# Designing a nanobody against a Salinimicrobium cysteine-rich secretory protein

The target is a cysteine-rich secretory protein family protein from Salinimicrobium, possibly a single domain of it.

Target sequence: MACSEDAIEEDSFLPPVSEYSLLEVELLGLVNNYRKDHGMAELGRLQEISQQAQLHSLHMAGAKEICHHNFGSRLKALKEQVGAKAMGENVAQGYRTSEAFFKAWLNSPHHKKIMEEENTHFGISAIQAEDKTYVTLIFIRK

Starting nanobody, numbered sequentially along the chain: DVQLQESGGGLVQAGGSLRLSCAASGSIDDLLLIGWWRQAPGKEREFVARILNPAKISLADSVKGRFTISIDSAENTLALQMNRLKPEDTAVYYCFAILNSQYWGQGTQVTVSS

This is the structural model for those sequences.
Amino acid sequence: MACSEDAIEEDSFLPPVSEYSLLEVELLGLVNNYRKDHGMAELGRLQEISQQAQLHSLHMAGAKEICHHNFGSRLKALKEQVGAKAMGENVAQGYRTSEAFFKAWLNSPHHKKIMEEENTHFGISAIQAEDKTYVTLIFIRK
Amino acid sequence: DVQLQESGGGLVQAGGSLRLSCAASGSIDDLLLIGWWRQAPGKEREFVARILNPAKISLADSVKGRFTISIDSAENTLALQMNRLKPEDTAVYYCFAILNSQYWGQGTQVTVSS
């Protein structure tokens, strides 16, 4: 923790989430397009959700594996910050395009169910480590 | 609930120029992405140019140096200036945007005669 304080100081200057990458923008659009095509409500974006997604994608990139570690802490933060009542989360790594990430989630019954649940908002962060991209997509119902 | 309407298509001789316009129903500055795709007869729709908000411009290799993409915030329109047109640029050109979902315009025909 003391050694990561220097690295955390750089992390405490994380860029504003309002500057989404191409991959993030495309993936959000694909998810909402899918939801609209299947009669589900369009989701809105909230900065607070994407900030939580960013923290988790950084964690996964540092650990070099996908996981749902600290899911409860993210939910607690979003309950306090934006009044979230429920949360879902899809993670993935290693694909190269938004279409590939999206198709991987669609082909997984668990991840597909999360994209189809009754929610109101979502947020995303894709963090590129040297050879892989780690993505966290978070859904909430307010 | 973003409506996109293209204009400016038409017939032009090779070497000529055209300027396409896309009007959006909401503020273009609120979009995450806006751009142009095209579809030639018998081919798949292909990327032409986009602006990733706030100002990251990308163009397909086949149009670099000939096409310019821009936003006119005062008119709330996206423009595609197409110079030195070639017969292979003949296609239906679609305005495309992402706000929260994906949105497509209806398309405008560009025909380049030799």

Every structure and outcome here comes from computation, not from an assay.

## Variant 1: N100R, S101V and Y103K

Problem: Are N100R, S101V and Y103K together predicted to make the binder–target association less stable?

Solution: Yes, far less stable. In the starting design, the binder's CDR3 residues S101 and Y103 hydrogen-bond to target E42, while N100 packs against E42 and hydrogen-bonds to target N32 and R45. The variant has no reliable bound pose. Disrupting this polar network is a plausible cause, but no single change can be blamed.

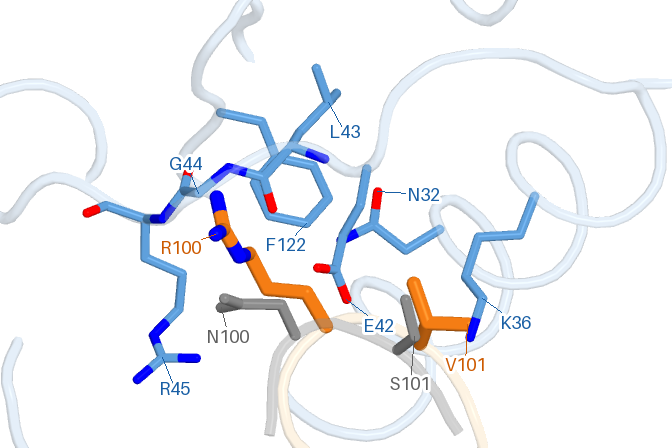
N100R and S101V are overlaid on the earlier pose near target N32, E42 and R45, with old side chains gray, new ones orange and target residues blue. Dashes in these pictures mark polar contacts in a single prediction; only those that persist from model to model count as bonds in the text.

## Variant 2: I98W

Problem: A quick check on I98W: is the prediction a gain, a loss or a wash?

Solution: A large loss. The binder's I98, in CDR3, rests against V25 on a target helix, and with tryptophan there the complex cannot be placed with confidence. The big, rigid indole probably does not fit where isoleucine does.

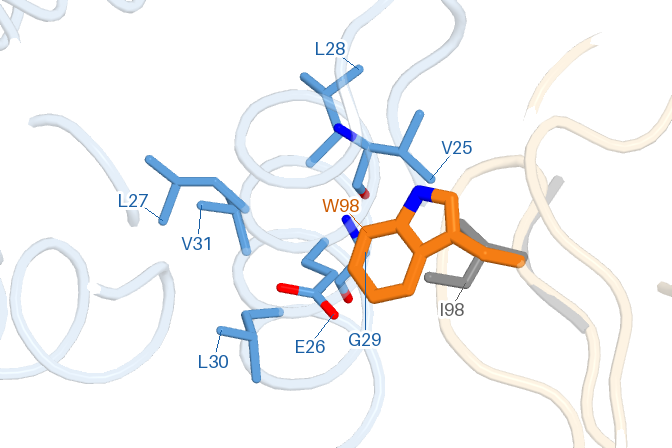
I98W is overlaid on the earlier pose beside target V25, E26 and G29.

## Variant 3: S101G

Problem: Could S101G cost the binder some of its predicted grip on the target?

Solution: Yes, the modelled grip loosens greatly. Glycine removes the hydroxyl through which binder S101 hydrogen-bonds to target E42, and no dependable pose remains. The lost bond may be responsible, as may the extra flexibility glycine gives CDR3.

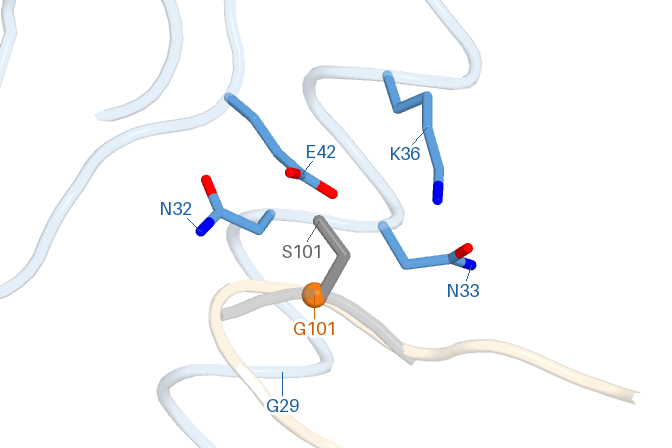
S101G is shown with target N32, N33 and E42.

## Variant 4: L52I

Problem: What consequence is L52I expected to have for binding?

Solution: Predicted binding becomes much weaker. The binder's L52, in CDR2, nestles against target S21, L22 and V25, whereas the isoleucine variant finds no convincing pose. Isoleucine is just as large and about as greasy but branches closer to the backbone, so shape seems to matter here.

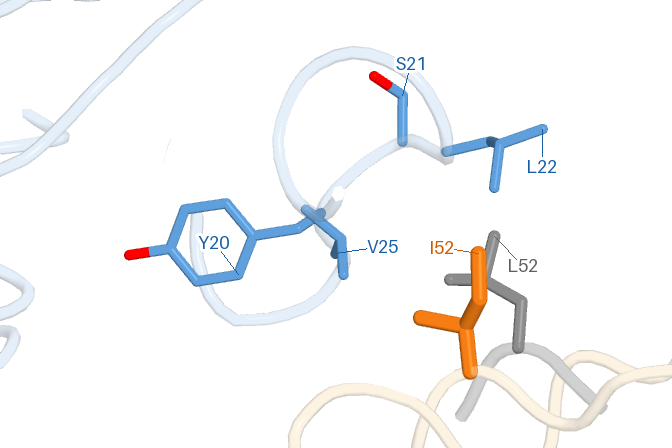
L52I is shown with target S21, L22 and V25.

## Variant 5: N53Q

Problem: Would N53Q hurt how this binder is predicted to stick?

Solution: No, it is predicted to help, and this variant becomes the current lead. Glutamine keeps the amide at this CDR2 position and extends it by one carbon. Neither residue makes a lasting contact with the target, so the contacts do not explain the gain.

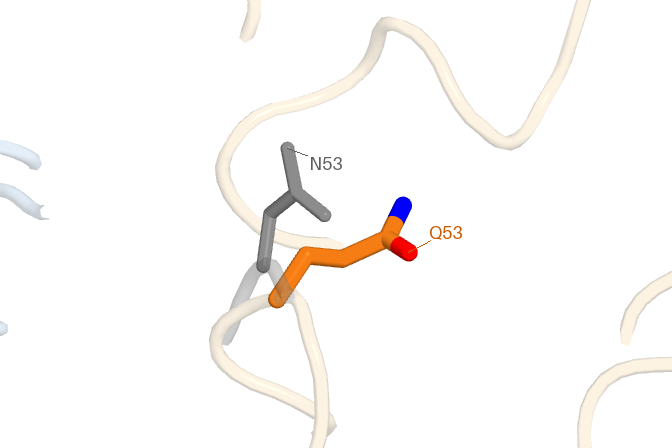
N53Q is shown with no target residue near enough to be drawn.

## Variant 6: L33W, R50F and Y103F

Problem: Is predicted binding preserved, improved or reduced following L33W, R50F and Y103F?

Solution: Sharply reduced. In the current lead, binder L33 in CDR1 packs against target V25, binder R50 in CDR2 lies against target L22, and binder Y103 hydrogen-bonds to target E42. The variant's placement is uncertain. New rings may crowd the helix, and a hydroxyl is gone, but this result cannot separate those effects.

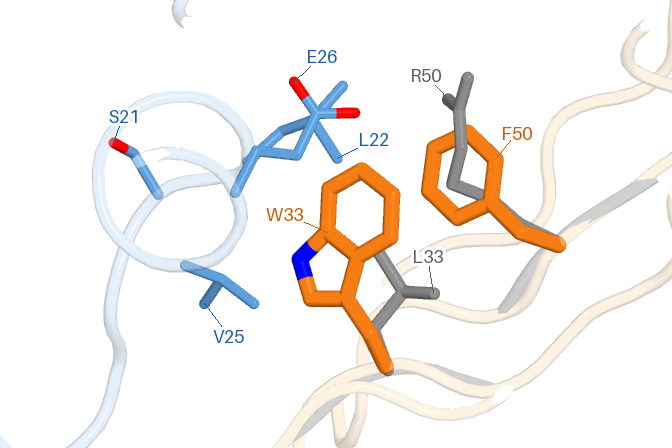
L33W and R50F are overlaid on the earlier pose near target L22 and V25.

## Variant 7: Q102F

Problem: Does Q102F make the modelled association less stable?

Solution: Yes, it becomes less stable in the model. The binder's Q102, in CDR3, lies against G29 and N33 of the target helix. Phenylalanine keeps both contacts and reaches target L30, while binder S101 settles against target N32. The added contacts do not account for the decline, and the current lead keeps its glutamine.

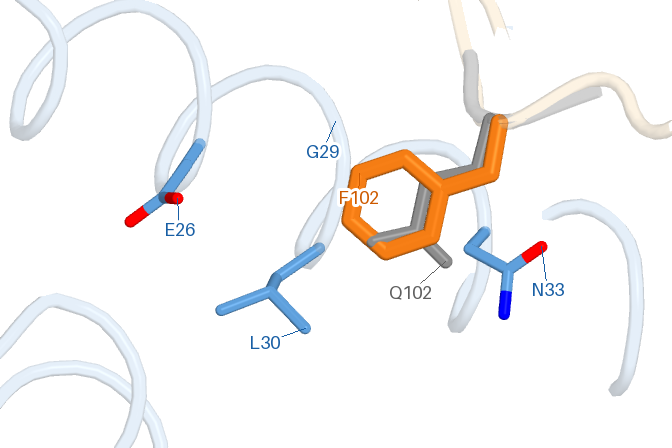
Q102F is shown with target G29, L30 and N33.

## Variant 8: L99E

Problem: Is L99E a computed gain, loss or wash?

Solution: A wash, so the change is not kept. The binder's L99, in CDR3, makes a backbone hydrogen bond with R45 on a target strand, and glutamate makes the same bond. No salt bridge appears, and a backbone contact presumably depends little on which of these side chains is attached.

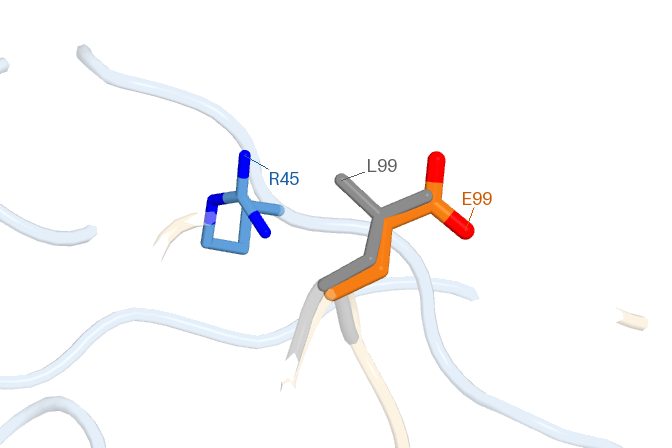
L99E is shown with target R45.

## Variant 9: Q102R

Problem: Could Q102R loosen the binder's modelled hold on the target?

Solution: Yes, the predicted hold is far looser. Binder Q102 sits against target G29 and N33, but arginine leaves no trustworthy pose. A long, charged side chain may be hard to accommodate against this uncharged patch of helix.

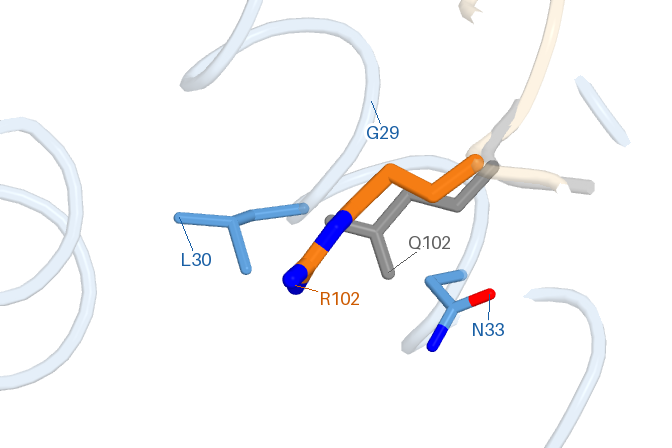
Q102R is shown with target G29, L30 and N33.

## Variant 10: P54A, K56R and Q102F

Problem: What do P54A, K56R and Q102F together do to predicted binding?

Solution: Predicted binding becomes stronger, and all three changes join N53Q in the current lead. In CDR2, position 54 has no stable target contact before or after. K56 has none either, but R56 packs against target E19 and hydrogen-bonds to the backbone of target Y20. Binder Q53 now also lies against Y20 and bonds to its backbone.

In CDR3, F102 again adds target L30 to G29 and N33, S101 meets target N32, and N100 loses its bond to target R45. Since Q102F alone is unfavorable, the gain probably involves the CDR2 changes, though neither is tested by itself.

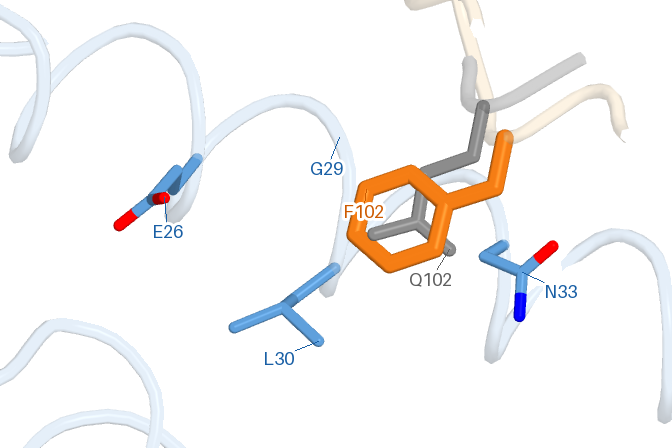
Q102F is shown with target E26, G29, L30 and N33.

## Variant 11: R56P

Problem: Would R56P be expected to hurt how the binder sticks?

Solution: Yes, it is predicted to hurt badly. Proline loses the contacts of binder R56 with target E19 and Y20, and binder Q53 lets go of Y20 too. New packing of binder A54 on target E19 and binder I98 on target E26 does not compensate. Arginine appears to anchor CDR2 to this target loop, although proline may also distort the binder's backbone.

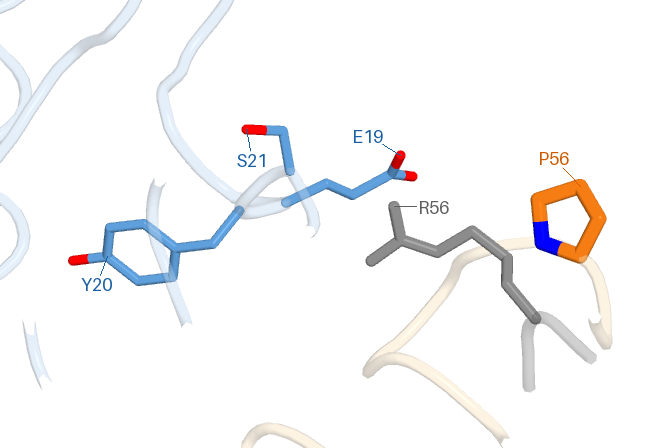
R56P is shown with target E19, Y20 and S21.

## Variant 12: L32D

Problem: Does L32D preserve, improve or reduce computed binding?

Solution: It reduces it. The binder's L32, in CDR1, packs against target Y20, V25 and R45. Aspartate keeps V25 and forms a salt bridge with R45, but loses Y20. Binder I98 gains target E26, while binder L33, Q53 and L99 lose their packing on V25, packing on Y20 and backbone bond to R45, respectively. The charge pair seems a poor trade for leucine's nonpolar fit.

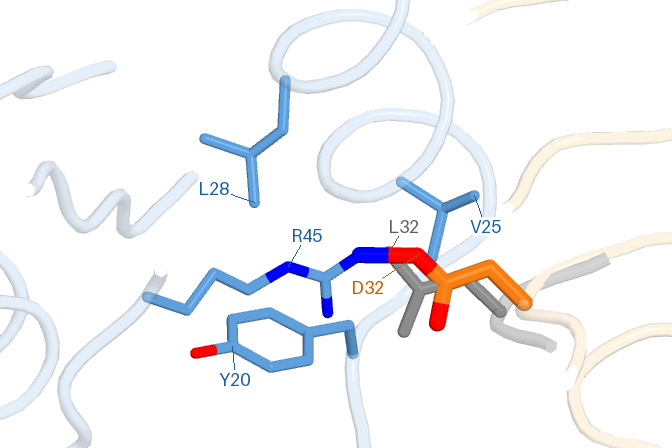
L32D is shown with target Y20, V25 and R45.

## Variant 13: N100F

Problem: Does N100F destabilize the predicted complex?

Solution: Yes, the modelled association is less stable. In the current lead, binder N100 makes a backbone hydrogen bond with target N32. Phenylalanine retains it and adds packing against target E42. A nonpolar ring is likely a poor neighbor for that carboxylate, which prefers water or polar partners.

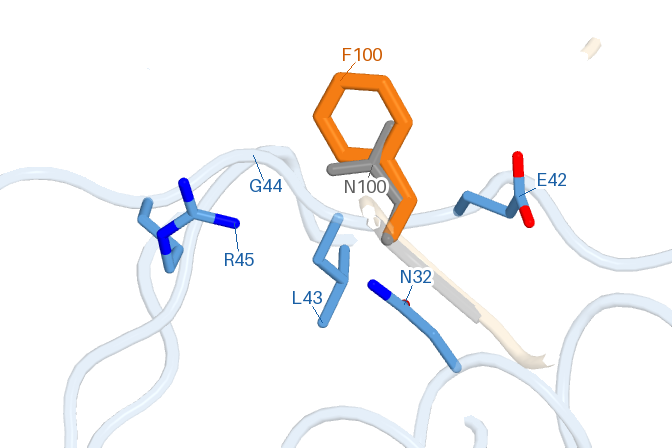
N100F is shown with target N32, E42 and L43.

## Variant 14: Y103F

Problem: Gain, loss or wash: what is the prediction for Y103F?

Solution: A wash, and tyrosine stays. By now binder Y103 only grazes target K36 and E42, and phenylalanine grazes K36 alone, so the hydroxyl appears dispensable in this lead. The binder's framework residue D1 gains a salt bridge with target K36 but also approaches the like-charged E42, effects that may cancel.

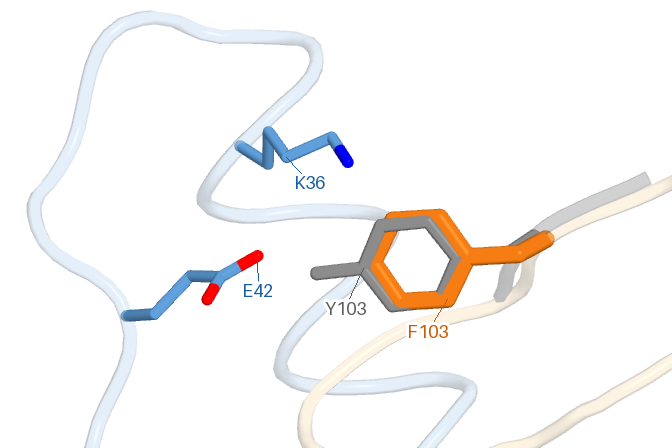
Y103F is shown with target K36 and E42.

## Variant 15: L32Y

Problem: Could L32Y cost the binder some of its computed grip?

Solution: Yes, a great deal of it in the model. Binder L32 fits among target Y20, V25 and R45, and with tyrosine no credible pose emerges. The ring is probably too bulky. Together with L32D, this suggests a site suited to a medium-sized nonpolar side chain.

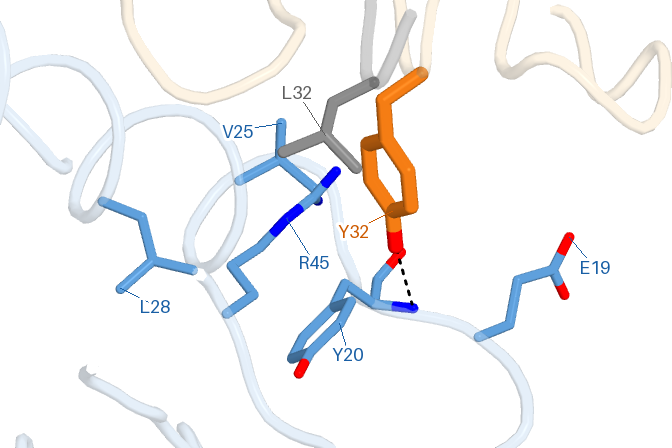
L32Y is shown with target Y20, V25 and R45.

## Variant 16: N100K

Problem: What consequence does N100K have for modelled binding?

Solution: Predicted binding becomes stronger, and this variant becomes the current lead. Lysine keeps the backbone hydrogen bond to target N32 and adds packing against target E42 and L43, while binder L32 loses touch with target Y20. A flexible, positive side chain plausibly suits acidic E42 better than a ring does, though no salt bridge is seen. Arginine here appears only among other changes, in variant 1, so it is no clean test of charge.

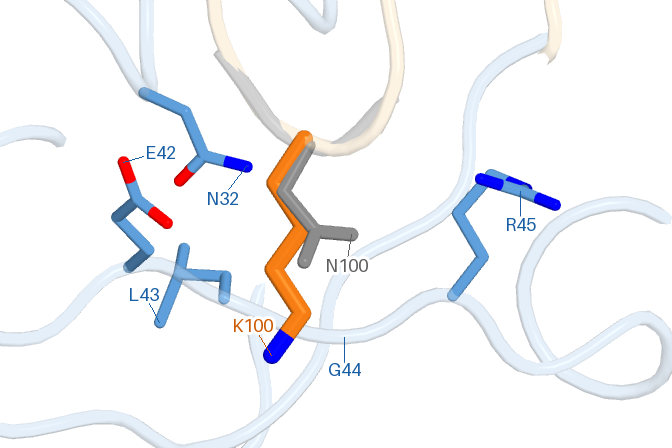
N100K is shown with target N32, E42 and L43.

## The final design

Variant 16 is the best overall. It carries N53Q, P54A, K56R, N100K and Q102F, has a confidently modelled interface, and is predicted to bind far better than the starting design.

Final sequence: DVQLQESGGGLVQAGGSLRLSCAASGSIDDLLLIGWWRQAPGKEREFVARILQAARISLADSVKGRFTISIDSAENTLALQMNRLKPEDTAVYYCFAILKSFYWGQGTQVTVSS

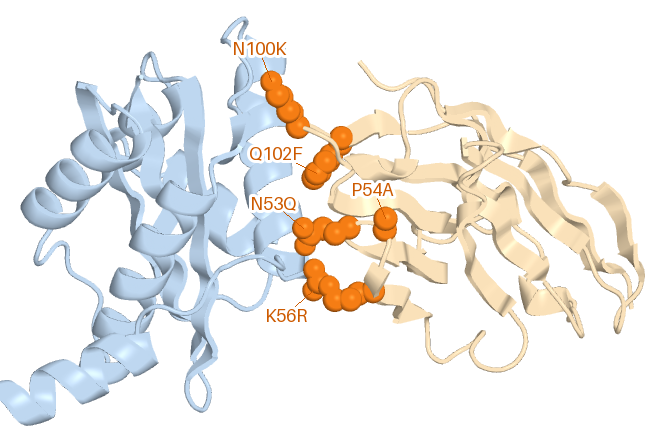
The final complex is shown with the target pale blue, the binder pale orange and side chains that differ from the start as orange spheres.

## What this target wants from a binder

The predictions favor a snug nonpolar fit on the target helix. Binder L32, L33, L52 and I98 converge on target V25, while binder R50 and L52 cover target L22. Keep their shapes: aromatics at 32 or 98, aspartate at 32 and even isoleucine at 52 all lower predicted binding.

At the target loop from S18 to Y20, the predictions favor long hydrogen-bond donors. In the final design, binder Q53 bonds to the backbone of S18 and Y20, and binder R56 bonds to the Y20 backbone and forms a salt bridge with E19. Proline at 56 is strongly disfavored.

Near target N32 and E42, they favor lysine over asparagine or phenylalanine at binder position 100, and serine, with its bond to E42, over glycine at 101. Binder F102 covers target G29, L30 and N33, but it appears in an improved design only alongside P54A and K56R, and arginine at 102 is disfavored. Positions 99 and 103 tolerate glutamate and phenylalanine, respectively, without predicted benefit.